# Shaping a minibinder for a nitrite reductase subunit

The target is the small subunit of nitrite reductase [NAD(P)H]: MTATLQRSDVQASWRTVCQRADLVANSGVVAWVDGAQVALFYLPREGDAVYAVDHRDPKSGANVIGRGIVGHLAGALVVASPLYKQHFRLADGSCVEFPEQRLRVWPARITGDAVEIAA

The starting minibinder is: MTEEERREKQIQILKKIYEELENKFLKEIKKNGLSWAEVHKKFRKKYQELFEKKKSKYPDLDIEINQ

Folding the sequences together gives this model.
Amino acid sequence: MTATLQRSDVQASWRTVCQRADLVANSGVVAWVDGAQVALFYLPREGDAVYAVDHRDPKSGANVIGRGIVGHLAGALVVASPLYKQHFRLADGSCVEFPEQRLRVWPARITGDAVEIAA
Amino acid sequence: MTEEERREKQIQILKKIYEELENKFLKEIKKNGLSWAEVHKKFRKKYQELFEKKKSKYPDLDIEINQ
């Protein structure tokens, strides 16, 4: 997919956070972006999708989400927290079990050899 | 102690283990100049090994709580 970088006065633009070769299939790796630890989940069997979500578990406060197991639940791709096992939807960060819990998510894409998020 | 209180104590032990390992890997990133993602990928198996070693020091830690 050819991506067009958008530049606006508010700094919401696509930026490279790692290389495609750094991703681990069906698992998470973490990048540092603007003071946040961002977990990048790569799902090659889901149309080569990449998802960017907060590494911080909102219930525990621990930076563990990127260590979670990816799966399907309730019709969605999810990651399970390693601690409380609650499931967060990778697409929007909402929690299946507890509506008050939410991960921040970033738009993410693979462009050639680069992995980019919109921050 | 209720079962919920027992589960919460076990989750706090597990949280401590993760936090210790995350701090160790943060220092490794700062020391080596490698990218965050690169360290996470390169040392993934070592992280798992260290986690199991730390977990083994808590013989009462119930694996079902970790699900």

The binder's first helix lies along target loops bearing Ala62, Pro82, Leu83 and Tyr84. Its second helix meets the target strand running from Gly28 to Trp32, and target Arg67 touches both helices. All structures here are computed, and each effect comes from a model's judgment of the interface rather than from measurement.

Every candidate mutates the incumbent, the best binder so far, and is compared with it.

## The two helices and their connecting loop

Problem: Does Trp36→Tyr with His40→Ser damage binding to the target?

Solution: It doesn't; predicted binding is stable, and the incumbent stays. In the second helix, Tyr36 still touches target Val30 and Ala31 but no longer reaches Trp32 or Gln37. Ser40 keeps target Val29 while giving up Val30 and the hydrogen bond to Arg67. Both original rings seem replaceable.

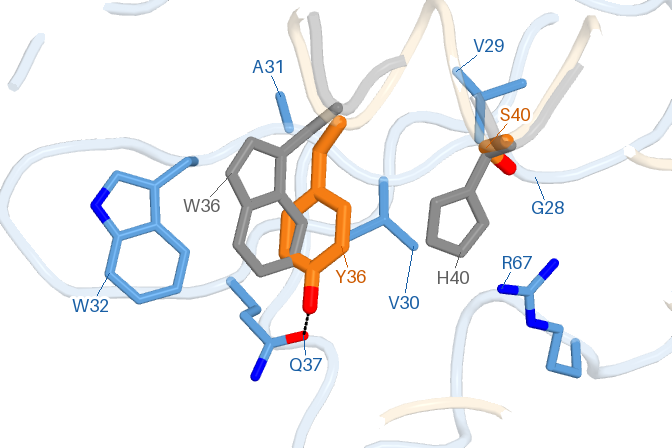
Trp36→Tyr and His40→Ser beside target Val29, Val30, Trp32 and Arg67, with old side chains gray, new ones orange and target residues blue. Only one of the repeated predictions is pictured each time, with dashes for its possible hydrogen bonds; the text follows the consensus of the predictions, so the two can differ.

Problem: Is the Arg44→Val variant a weaker or stronger partner?

Solution: Neither, by prediction, so it is not adopted. In the second helix, Arg44 leans against target Val24 and hydrogen-bonds to Ser27 and the Gly28 backbone. Short, nonpolar valine does none of this, suggesting that those contacts contribute little here.

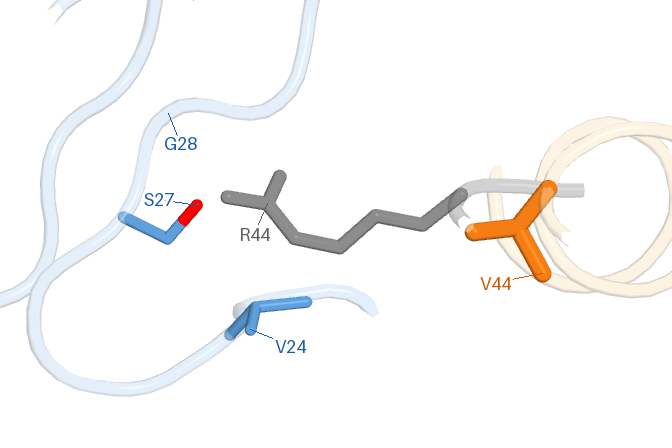
Arg44→Val near target Val24, Ser27 and Gly28.

Problem: Which word fits binding after Lys15→Arg and Tyr18→Leu: stronger or weaker?

Solution: Weaker, the model says. In the first helix, Arg15 preserves lysine's hydrogen bond to the target Ser60 backbone. Tyr18, however, spans target Val64, Arg67, Pro82 and Leu83, whereas leucine reaches only Val64. Losing the broad ring is the likelier cause, though the mutations are not tested separately.

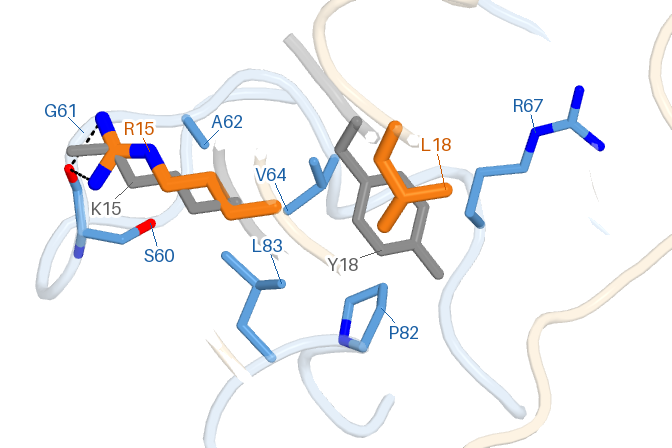
Lys15→Arg and Tyr18→Leu among target Ser60, Val64, Arg67, Pro82 and Leu83.

Problem: Is binding damaged by Leu34→Ser?

Solution: It isn't; predicted binding improves, and this candidate becomes the incumbent. Neither side chain, in the loop between the helices, holds a steady contact with the target, but binder Ile29 now meets target Trp32. Perhaps a polar residue suits the turn and lets the neighboring helix settle differently.

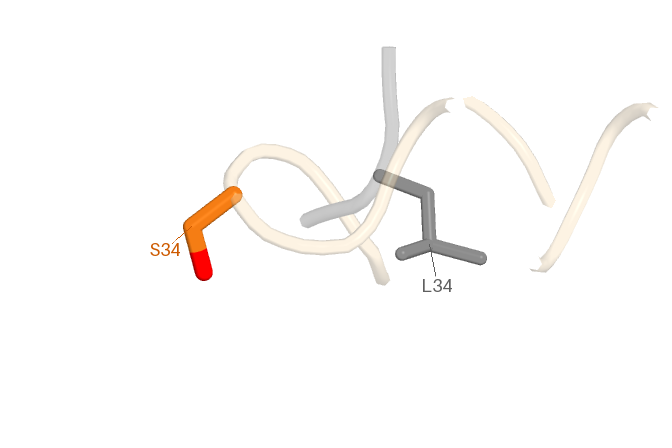
Leu34→Ser, with the old binder laid onto the new pose and no target residue close enough to draw.

Problem: Do Ser34→Lys and His40→Gln make a weaker or stronger partner?

Solution: Apparently neither; the prediction is about level, and the incumbent stays. Lys34, also polar, remains clear of the target. Gln40 trades histidine's current hydrogen bond, to the target Val30 backbone, for contact with Val29. Again the histidine looks dispensable.

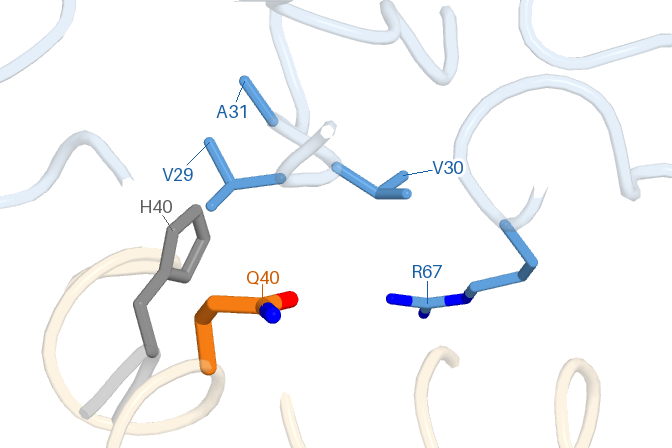
His40→Gln beside target Val29, Val30 and Ala31.

## The first helix and the tail

Problem: Stronger or weaker: how does binding fare with Lys15→Ser, Glu19→Leu and Leu26→Ile?

Solution: Far weaker, by prediction. The model cannot place this candidate reliably, so only the old contacts are informative. Lys15 reaches target Ser60, Ala62 and Leu83, Glu19 touches Ala62, and Leu26 rests against Trp32 and Gln37. Serine is probably too short to replace lysine, but any of these mutations could contribute.

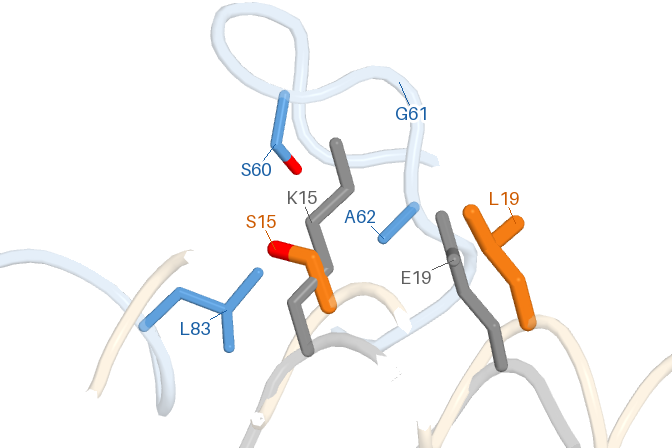
Lys15→Ser and Glu19→Leu near target Ser60, Ala62 and Leu83.

Problem: Does combining Ile11→Leu, Glu64→His and Gln67→Ala damage binding?

Solution: It does; predicted binding suffers. Leu11 touches target Leu83 and Tyr84 just as isoleucine does. The visible losses lie in the binder's tail: position 64 drops a backbone hydrogen bond to target Lys85, position 67 leaves target Arg67, and Asn66 leaves target Pro82. A loosened tail may be responsible.

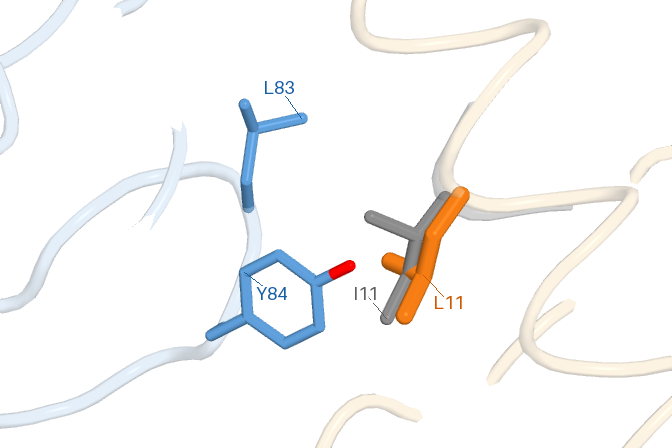
Ile11→Leu against target Leu83 and Tyr84.

Problem: Is the variant with Lys15→Gln and Tyr47→Phe a weaker or stronger partner?

Solution: Much weaker, the prediction suggests. Gln15 retains target Ala62 and Leu83 but misses the Ser60 backbone, whose carbonyl suits a long, positive donor. Phe47, in the second helix, loses tyrosine's contact with target Arg67. Binder Glu8 and Gln12 also release target Tyr84, so the first helix's grip may be loosening more widely.

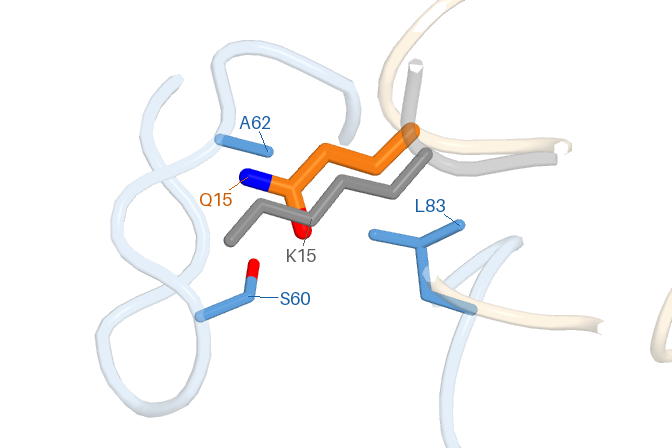
Lys15→Gln beside target Ser60, Ala62 and Leu83.

Problem: Which describes binding with Glu22→Asp and Glu64→Ser: stronger or weaker?

Solution: Weaker, as modelled. Aspartate keeps the salt bridge to target Arg67 but, being a carbon shorter, loses the hydrogen bond to target His55. Ser64 loses the tail's backbone bond to target Lys85. Charge alone may not suffice at binder position 22, although the tail mutation clouds that inference.

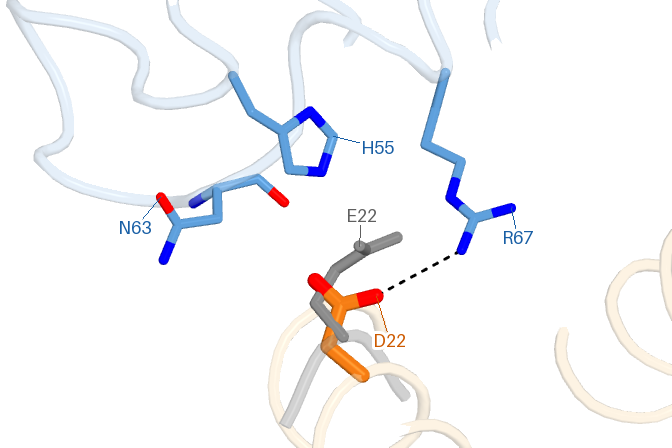
Glu22→Asp near target His55, Asn63 and Arg67.

Problem: Is binding damaged by Ile11→Val together with Lys30→Phe?

Solution: It is; predicted binding suffers badly. Val11 still meets target Leu83 and Tyr84, and Phe30, like lysine, meets target Trp32. Yet the whole binder shifts, taking Ile29 off target Trp32 and the tail off target Pro82 and Lys85. The local contacts don't reveal which mutation moves it.

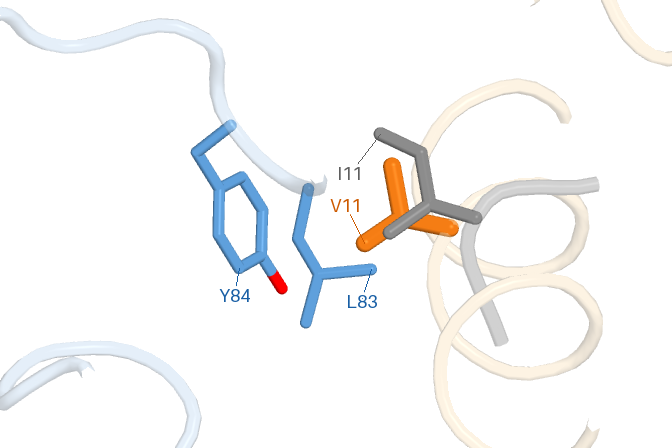
Ile11→Val against target Leu83 and Tyr84.

## The connecting loop and the second helix

Problem: Do Gln12→Glu, Leu21→Val and Ser34→Leu give a weaker or stronger partner?

Solution: A far weaker one is predicted. Glu12 loses glutamine's hydrogen bond to target Tyr84, and binder Glu8 and Ile11 shed nearby contacts. Positions 21 and 34 make no lasting target contact before or after. With leucine back in the loop, binder Ile29 leaves target Trp32, consistent with the earlier serine result, though blame may be shared.

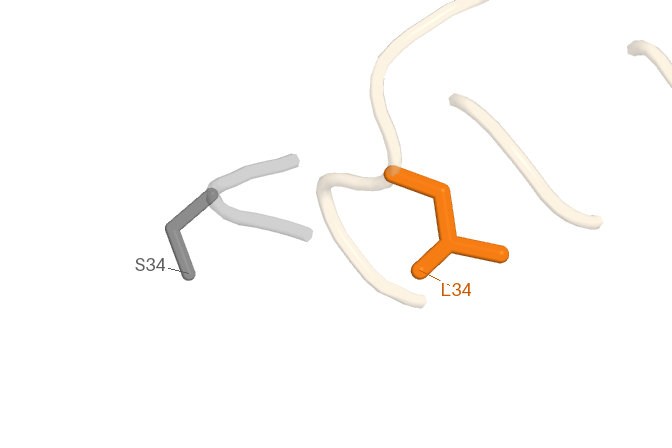
Ser34→Leu, with the old binder laid onto the new pose and no target residue near enough to show.

Problem: Stronger or weaker: what does Arg44→Val do to binding in the present incumbent?

Solution: Far weaker, by prediction. Valine gives up arginine's contact with target Val24, the binder moves, and its Ile29 and Asn66 leave target Trp32 and Pro82. The same mutation is neutral in the starting design, which differs only at position 34. The contacts don't fully explain this, but a mutation's cost evidently depends on its background.

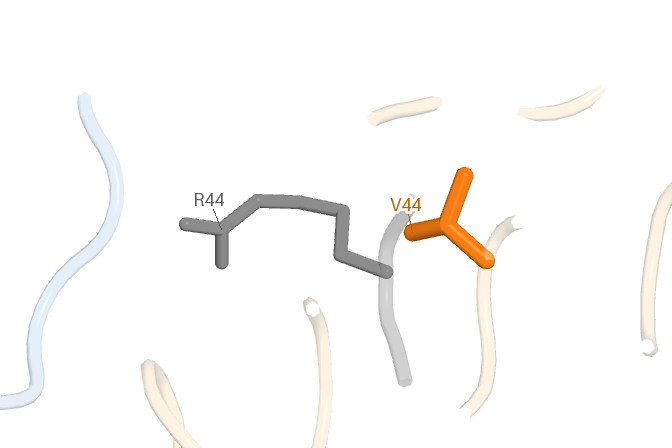
Arg44→Val, with the old binder laid onto the new pose and no target residue within drawing range.

Problem: Does the trio Trp36→Leu, His40→Ser and Tyr47→Leu damage binding?

Solution: It doesn't; predicted binding improves, and all three enter the incumbent. Trp36 has been touching target Val17, Cys18 and Ala31. Leucine nestles among Cys18, Asp22, Val29, Val30 and Ala31, and the backbones of binder Leu36 and Ala37 hydrogen-bond to target Asp22. Ser40 only grazes the target, and Leu47 leaves target Arg67. Smaller side chains may let the helix sit closer, but none can be credited alone.

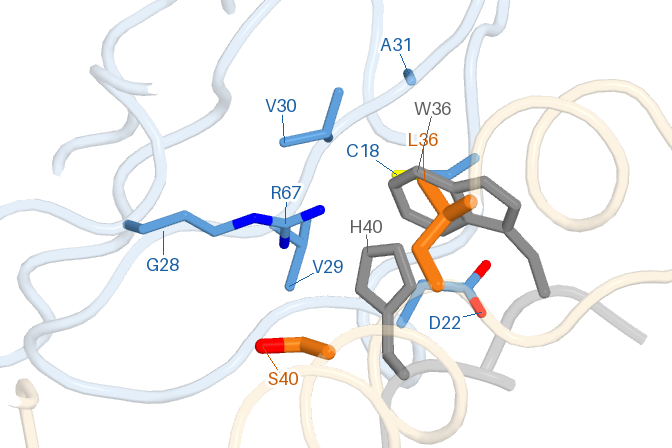
Trp36→Leu and His40→Ser near target Cys18, Asp22, Val29 and Ala31, with the old binder laid onto the new pose.

## Around target Lys85, Trp32 and Arg67

Problem: Is the variant with Leu14→Glu and Lys41→Arg a weaker or stronger partner?

Solution: Stronger, the model suggests, and it becomes the incumbent. In the first helix, Leu14 merely brushes target Leu83, while glutamate brushes both Leu83 and Lys85. Position 41 stays out of steady contact, and binder Glu64 loses a salt bridge to target Lys85. An acid near that lysine may help, but the contacts offer no clear explanation.

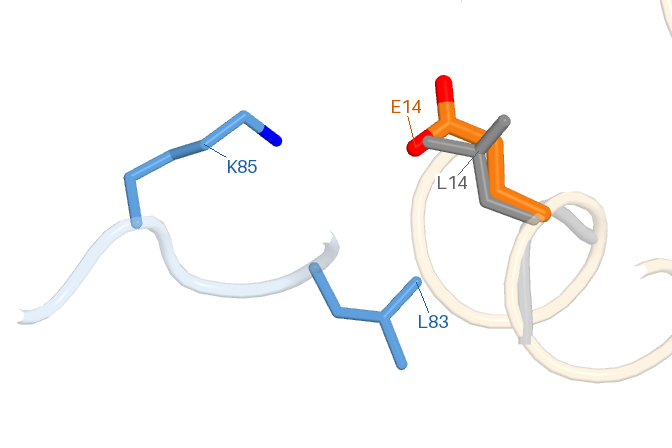
Leu14→Glu near target Leu83 and Lys85.

Problem: Which word fits the Leu26→Tyr variant's binding: stronger or weaker?

Solution: Weaker, as computed. Leucine touches target Trp32 and Gln37, whereas tyrosine keeps only Trp32. Binder Lys30 also leaves Trp32, and Ile29 leaves target Val30. The larger, rigid ring probably crowds this end of the first helix.

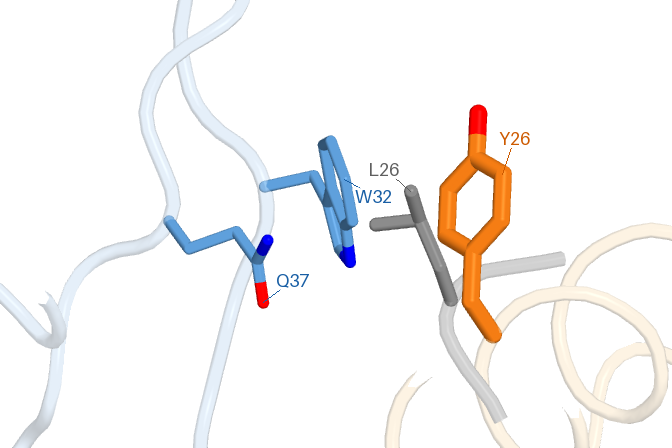
Leu26→Tyr beside target Trp32 and Gln37.

Problem: Does Glu14→Trp damage binding?

Solution: It does; predicted binding suffers. Despite its size, tryptophan only skims target Pro82 and Leu83, and it gives up glutamate's light touch on Lys85. This edge position seems to favor an acid over a bulky ring with nowhere to bury itself.

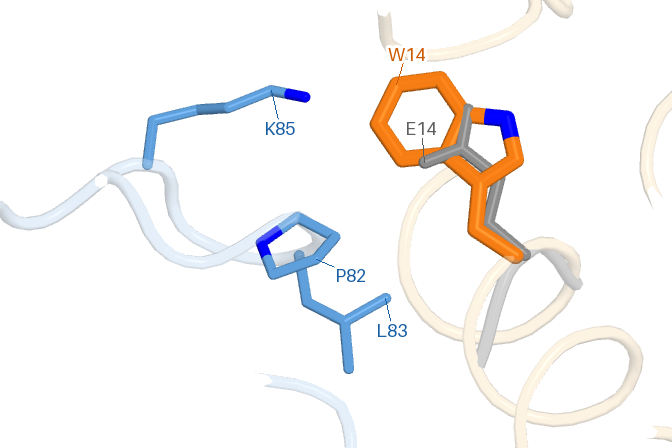
Glu14→Trp near target Pro82, Leu83 and Lys85.

Problem: Do Lys30→Leu and Phe43→Glu make a weaker or stronger partner?

Solution: Weaker, the prediction indicates. Leu30 maintains contact with target Trp32. In the second helix, Glu43 replaces a ring lying against target Arg67 with a salt bridge to it. Meanwhile binder Glu22 abandons Arg67 and His55, bonding instead to target Gln37 and Asn63. The two acids plausibly compete for one arginine.

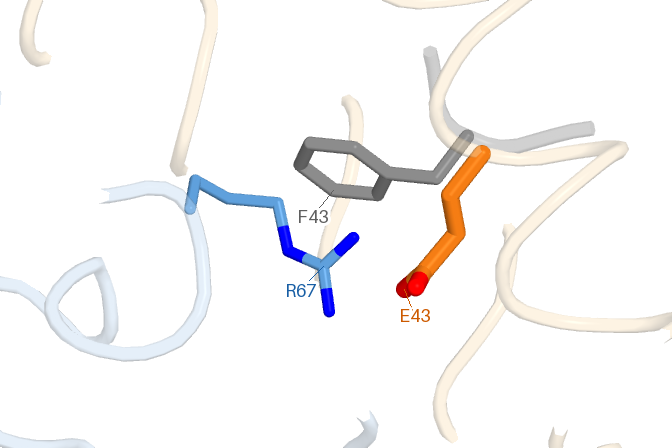
Phe43→Glu beside target Arg67.

## What this target asks of a binder

The best design carries Leu14→Glu, Leu34→Ser, Trp36→Leu, His40→Ser, Lys41→Arg and Tyr47→Leu. It is predicted to bind far better than the start, through a confidently modelled interface.

Its sequence is: MTEEERREKQIQIEKKIYEELENKFLKEIKKNGSSLAEVSRKFRKKLQELFEKKKSKYPDLDIEINQ

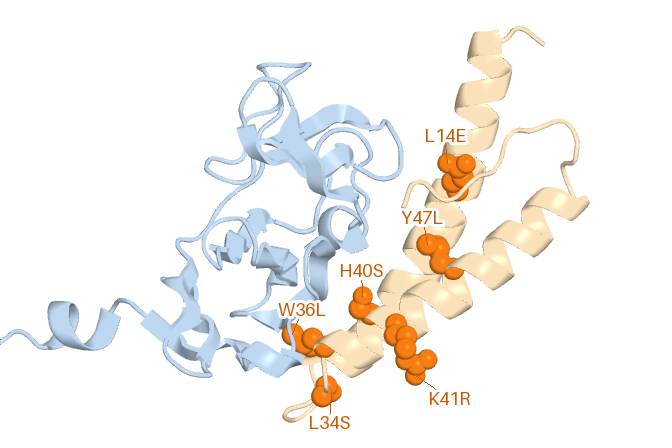
The final complex, with the target pale blue, the binder pale orange and side chains that differ from the start as orange spheres.

The predictions favor a first helix that carries most of the interface, though much of the evidence comes from combined mutations. Binder Glu8 and Ile11 hold target Tyr84, a long positive donor at 15 reaches the target Ser60 backbone, and a broad aromatic at 18 covers target Val64, Arg67, Pro82 and Leu83. A full-length glutamate at 22 links target His55 and Arg67, while Leu26, Ile29 and Lys30 gather around target Trp32.

Elsewhere on the binder, they favor an acid at 14, a polar residue at 34, leucine at 36 paired with a small residue at 40, and phenylalanine at 43 against target Arg67. They argue against shortening 15, 18 or 22, placing large rings at 14 or 26, disturbing the tail, and adding a rival acid beside target Arg67. They also caution against valine at 44, which is harmless in one background and costly in another.